The starting design is an antibody Fv with no dependable pose on its target, a stress-response A/B barrel domain-containing protein from leotiomyceta. Every structure and outcome here is a model's prediction, not a laboratory measurement.

Target: MGLIHILFFKFGASAPSDIVADICQRLVSLQEKCVSPNTGKPYIKSFKGGKDNSPEGKQGGFTHAFVCEFENDADRYYYLNRDPAHLAFVDSLSTAPPGLIEDLKVLDFAPGIF

Starting design: VH: QVQLQESGPGLVKPSETLSLTCTVSGFLIRLTGWHWVRQAPGKGLEWLGVIEISGATVYNTPFTSRLTISVDTSKNQFSLKLSSVTAADTAVYYCARVSYEGGLHWGQGTLVTVSS VL: EIVLTQSPDFQSVTPKEKVTITCRASQSIDKDLHWYQQKPDQSPKLLIKHATESASGIPSRFSGSGSGTDFTLTINSLEAEDAATYYCQQDEEYPFTFGQGTKLEIK

Residues are numbered sequentially along each chain, not by an antibody scheme. VH and VL mark the binder's heavy and light chains.

## VH Ser54Arg

The first variant replaces a small CDR-H2 serine, whose contacts are unknown, with a long, charged arginine. Predicted affinity decreases. The pose remains uncertain and offers no explanation, and the start stays the running best.

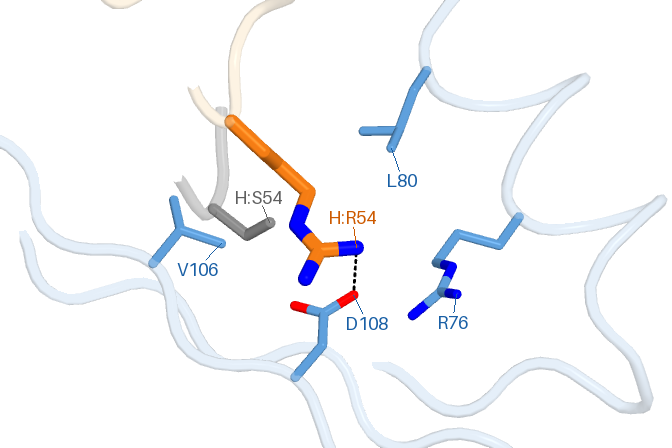
VH Ser54Arg, with the old side chain in gray, the new one in orange, and target Arg76, Leu80, Val106 and Asp108 in blue. In every panel, a dashed line is a polar contact in that particular model; the description keeps to bonds found in a majority of the models.

## VL Phe96Trp

In CDR-L3, a phenylalanine with no established contacts becomes tryptophan. Computed binding goes up, making this the running best. The Fv now has a defined pose, with the tryptophan hydrogen-bonding to target Tyr77 and resting against Asn81. Its larger ring and NH donor probably help anchor this helical patch.

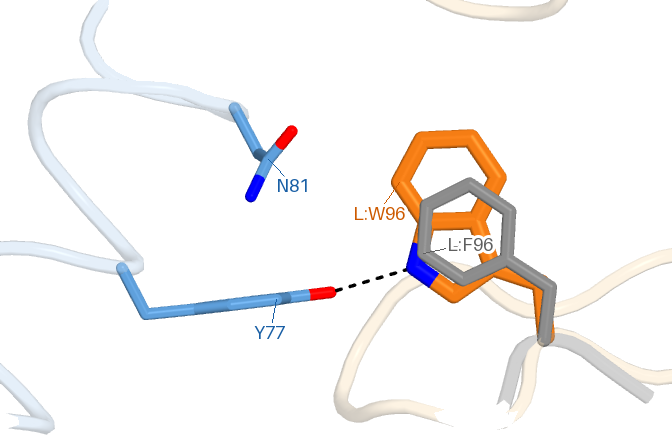
VL Phe96Trp beside target Tyr77 and Asn81.

## VL Asp91Asn

This CDR-L3 aspartate, whose backbone hydrogen-bonds to target Tyr77, becomes a neutral asparagine. The predicted effect is positive, and the substitution is kept. The backbone bond survives and the asparagine packs against target Arg82, although VH Tyr100 loses contact with target Leu87 and Ala88. An amide may be easier to bury here than a charge.

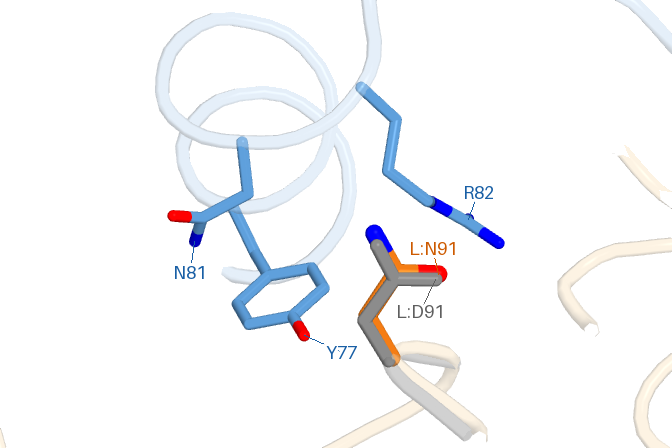
VL Asp91Asn with target Tyr77, Asn81 and Arg82.

## VH Gly26Leu

Leucine replaces a CDR-H1 glycine that only grazes target Ser94. The variant is less likely to bind, by the model. Leucine adds no real contact, but other residues shift: VH Arg30 and Ile53 lose interactions with target Leu104, while CDR-H2 picks up target His5, Leu80 and Asp108. The loop may need glycine's flexibility.

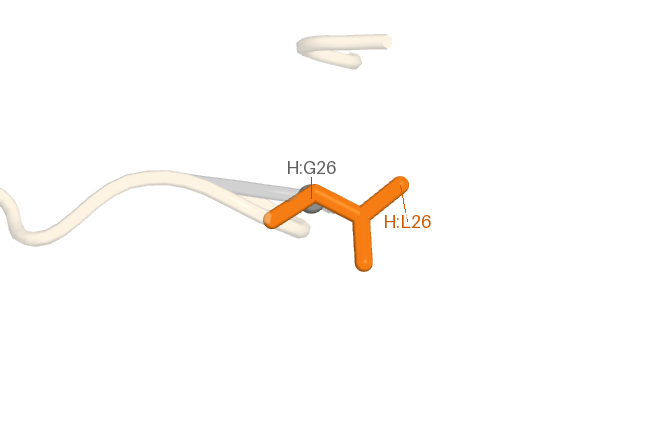
VH Gly26Leu, with no target residue close enough to draw.

## VH Gly26Phe

The same glycine, at the fringe of target Ser94, now becomes phenylalanine. Computed binding goes down. The ring hardly reaches that serine either, so both bulky replacements seem to cost backbone freedom for little return. Glycine stays.

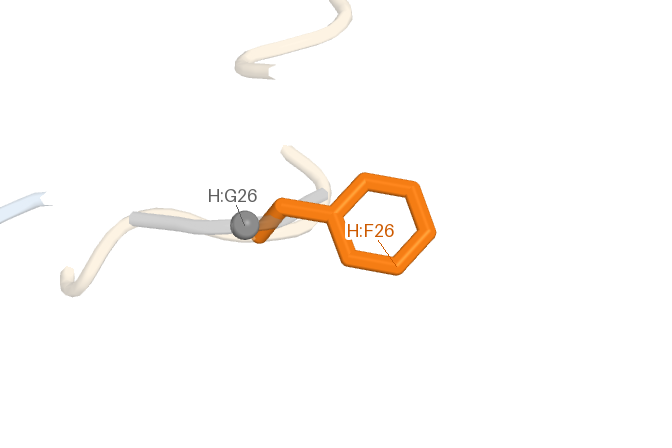
VH Gly26Phe, with no target residue in drawing range.

## VH Ser99Met

Methionine takes the place of a CDR-H3 serine that brushes target Leu87 and Asp91. The predicted effect is negative. The longer side chain keeps only a faint contact with Asp91, too small a change to explain the result.

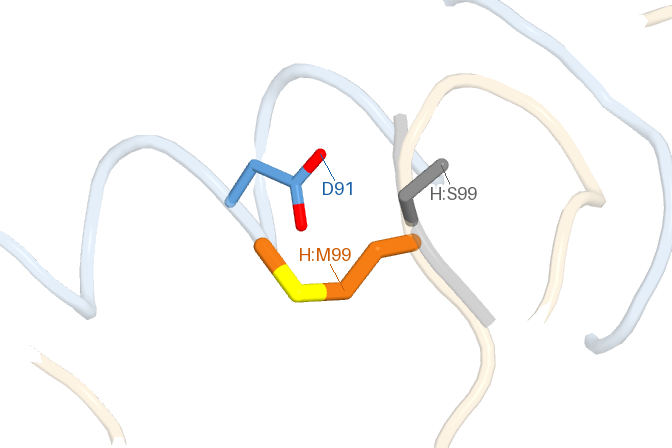
VH Ser99Met near target Asp91.

## VH Leu28Ile and VH Arg97Ser

Two residues change together: a CDR-H1 leucine lying against target Ile101, and a CDR-H3 arginine that forms a salt bridge with target Asp91. Predicted affinity decreases sharply, and the model can no longer place the Fv reliably. Losing the salt bridge is a plausible cause, but neither substitution is tested alone.

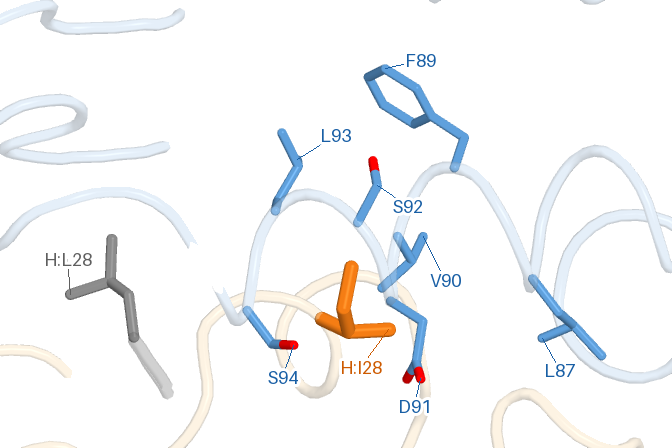
VH Leu28Ile, laid onto the earlier design's pose, with target residues including Val90, Asp91, Leu93 and Ser94.

## VL Glu92Asp

This substitution shortens a CDR-L3 acid that pairs with target Arg82. Computed binding is essentially unchanged. Aspartate makes the same salt bridge, suggesting that either length will do. The running best keeps glutamate.

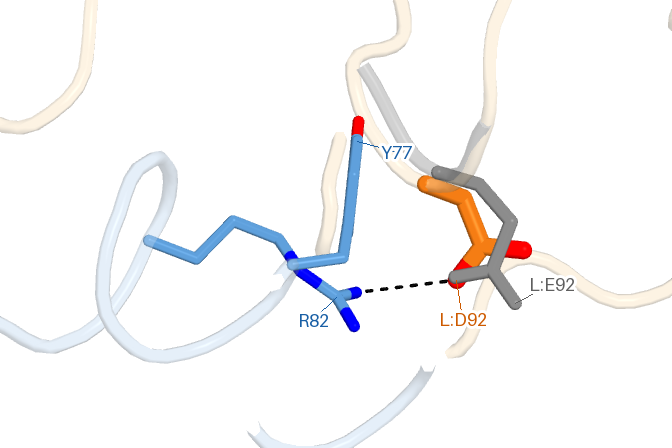
VL Glu92Asp with target Tyr77 and Arg82.

## VH Arg30Phe

Phenylalanine replaces a busy CDR-H1 arginine, which forms a salt bridge with target Asp103, packs against Leu104 and hydrogen-bonds to its backbone, and sits near the like-charged Lys105. Predicted affinity increases greatly, giving a new running best.

The ring lies along target Ile101, Glu102, Asp103 and Leu104, where a loop runs into a strand. Nonpolar packing and relief from charge repulsion probably outweigh the lost polar bonds. Even acidic residues offer carbon surface to pack against.

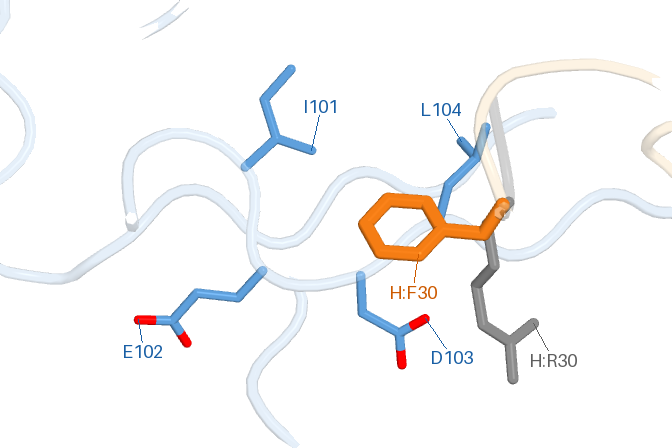
VH Arg30Phe with target Ile101, Glu102, Asp103 and Leu104.

## VL Tyr94Gly

A CDR-L3 tyrosine that leans on target Tyr77 and hydrogen-bonds to Asn81 is cut back to glycine. By the model, this variant is far less likely to bind. Only a glancing contact with Tyr77 remains, so the missing packing and hydrogen bond are the likely cause.

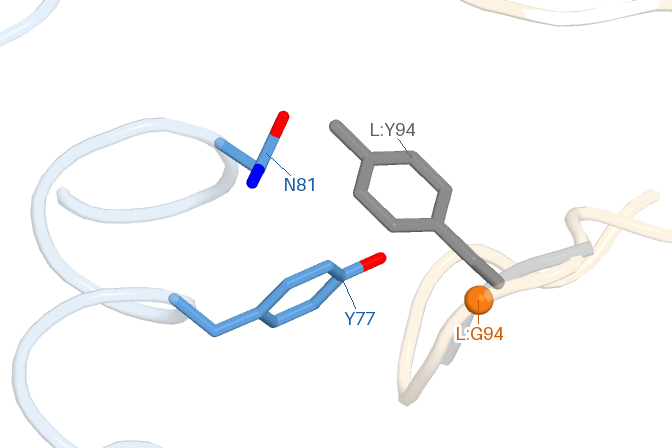
VL Tyr94Gly beside target Tyr77 and Asn81.

## VH Ile29Val

Valine trims one carbon from a CDR-H1 isoleucine that makes no lasting contact with the target. Computed binding goes up, and the substitution carries forward. Valine has no consistent target partner either, so the contacts do not explain the gain.

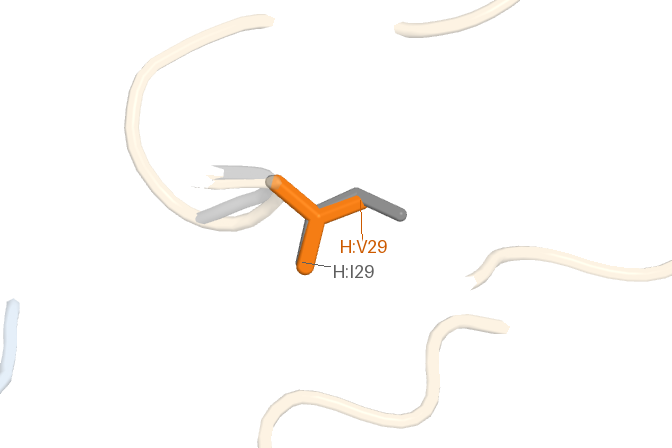
VH Ile29Val, with no target residue near enough to show.

## VH Leu31Trp

This CDR-H1 leucine sits among target Leu93, Ile101 and Leu104, and the variant enlarges it to tryptophan. The predicted effect is strongly negative. Tryptophan keeps those partners and reaches target Phe9, while VH Tyr100 gains packing with target Ala88 and a backbone hydrogen bond to Asp91. Despite the added contacts, the ring may be too bulky for this hydrophobic site.

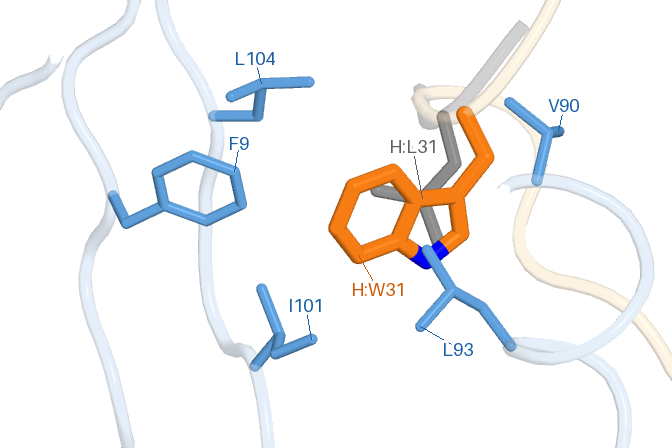
VH Leu31Trp among target Phe9, Val90, Leu93, Ile101 and Leu104.

## VH Leu31Gln

Glutamine, similar in size but polar, now replaces that leucine against target Leu93, Ile101 and Leu104. Computed binding goes down steeply. Only the Leu93 contact survives, and new contacts from VH Tyr100 do not compensate. Taken with tryptophan, this suggests the site needs both moderate size and nonpolar character.

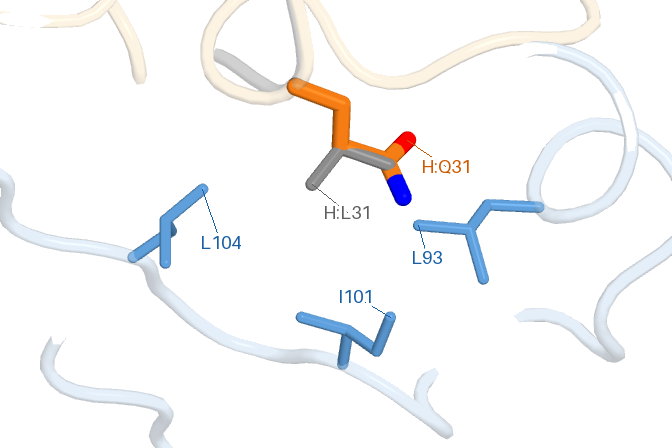
VH Leu31Gln with target Leu93, Ile101 and Leu104.

## VH Phe30Ile

The phenylalanine spanning target Ile101 to Leu104 becomes isoleucine. Predicted affinity holds about level, and phenylalanine stays. Isoleucine touches just Asp103 and Leu104, so being uncharged and hydrophobic appears to matter more here than being aromatic.

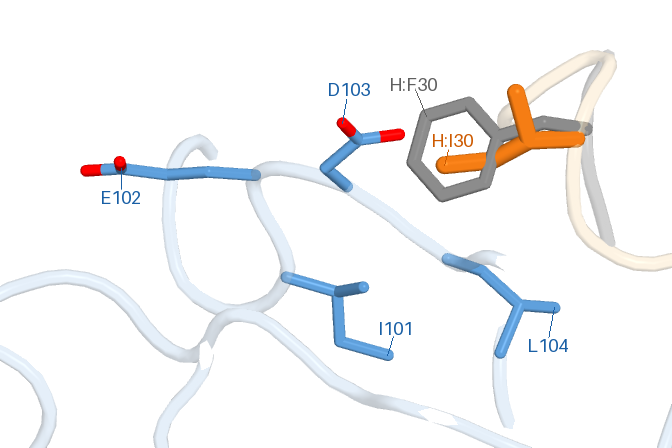
VH Phe30Ile alongside target Ile101, Glu102, Asp103 and Leu104.

## VH Ser99Asp and VL Tyr94Arg

Charges replace both the VH serine that skims target Leu87 and the VL tyrosine that engages target Tyr77 and Asn81. The model rates the variant much less likely to bind. Aspartate still only skims Leu87, while arginine packs against Tyr77 but lacks the bond to Asn81. That loss echoes VL Tyr94Gly, though either substitution could be responsible.

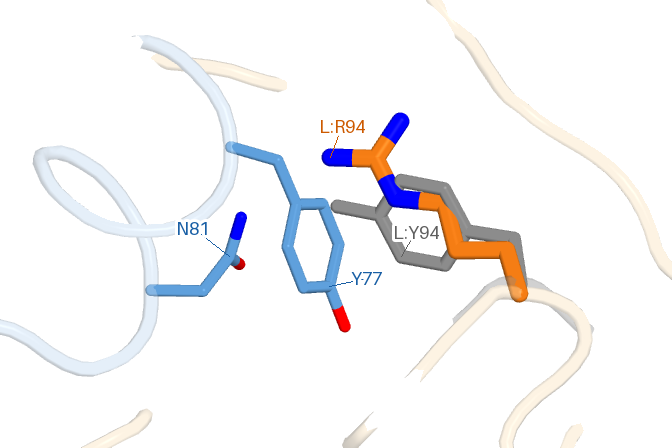
VL Tyr94Arg with target Tyr77 and Asn81.

## VH Ile53Phe

In CDR-H2, an isoleucine resting on the target's strand at Leu104 and Val106 becomes phenylalanine. A large decrease in predicted affinity follows. The ring keeps those partners and adds target His5 and Leu80, and VH Tyr100 gains a backbone hydrogen bond to target Asp91. The ring's extra contacts may reflect crowding more than fit.

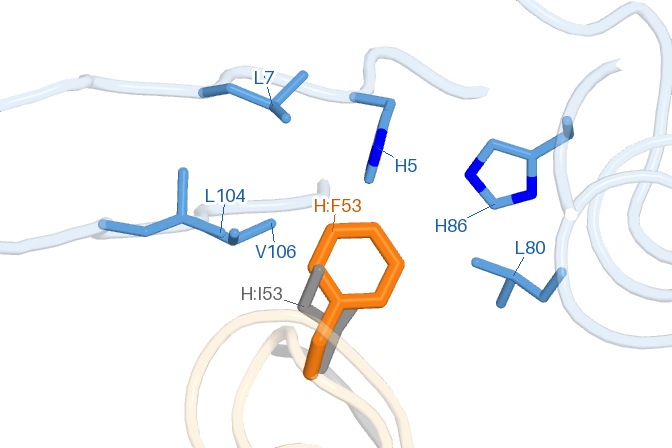
VH Ile53Phe among target His5, Leu7, Leu80, His86, Leu104 and Val106.

## VH Ile53Val and VH Tyr100Ala

Two side chains shrink: the isoleucine on target Leu104 and Val106, and a CDR-H3 tyrosine lying against target Asp91. The predicted effect is positive, and both substitutions are kept. Valine retains only Val106, while alanine packs against target Ala88 and Asp91 and makes a backbone hydrogen bond to the latter.

Smaller residues may let the loops settle more comfortably, but the credit cannot be divided. The same backbone bond appears in poorer variants, so it is no guarantee of a gain.

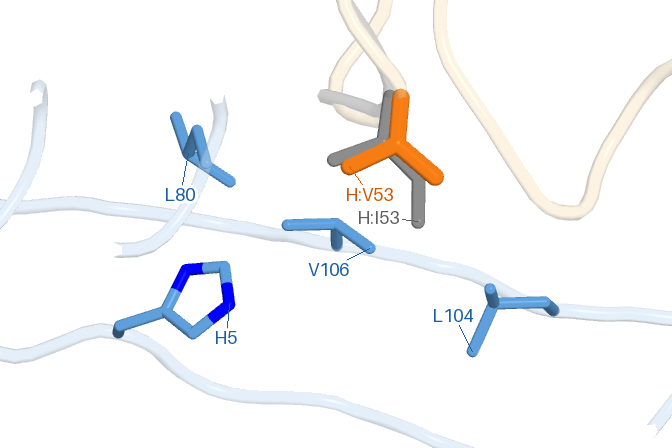
VH Ile53Val with target His5, Leu80, Leu104 and Val106.

## The overall best

That last variant is the best of the series, with far higher predicted affinity than the start and a confidently modelled interface. It carries VH Ile29Val, Arg30Phe, Ile53Val and Tyr100Ala, plus VL Asp91Asn and Phe96Trp.

Final design: VH: QVQLQESGPGLVKPSETLSLTCTVSGFLVFLTGWHWVRQAPGKGLEWLGVIEVSGATVYNTPFTSRLTISVDTSKNQFSLKLSSVTAADTAVYYCARVSAEGGLHWGQGTLVTVSS VL: EIVLTQSPDFQSVTPKEKVTITCRASQSIDKDLHWYQQKPDQSPKLLIKHATESASGIPSRFSGSGSGTDFTLTINSLEAEDAATYYCQQNEEYPWTFGQGTKLEIK

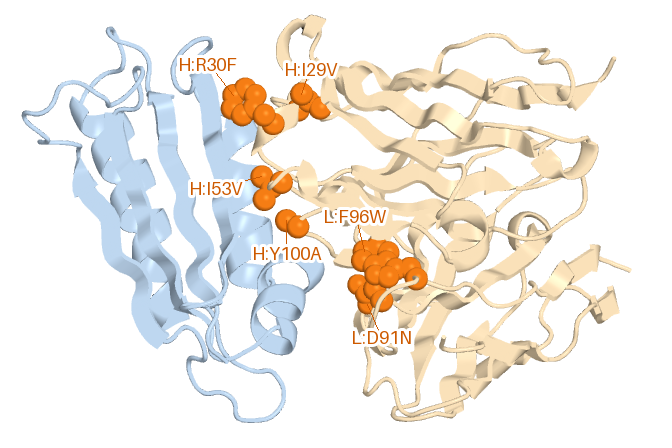
The final complex, with the target in pale blue, the binder in pale orange and side chains that differ from the start as orange spheres.

## What this target wants

Around target Tyr77, Asn81 and Arg82, the predictions favor aromatic residues that also hydrogen-bond, namely VL Tyr94 and Trp96. Target Arg82 pairs with the acids VL Asp32 and Glu92, with aspartate serving about as well at VL 92, while VL 91 does better as neutral asparagine.

Across the target's helical surface and neighboring strand, they favor hydrophobic packing. VH Phe27 covers target Val90 and Ser94, VH Leu28 meets target Ile101, and VH Val98 meets target Leu87. Phenylalanine or isoleucine suits VH 30, and leucine suits VH 31. Compact VH Val53 and Ser54 sit on target Val106, while VH Arg97 and the backbone of VH Ala100 hold target Asp91.

The predictions argue against bulk at VH 26, large rings at VH 31 or 53, glutamine at VH 31, arginine at VH 30 or 54, methionine at VH 99, and giving up VL Tyr94. Overall, they favor side chains matched to their site in size and polarity over those that simply touch more of the target.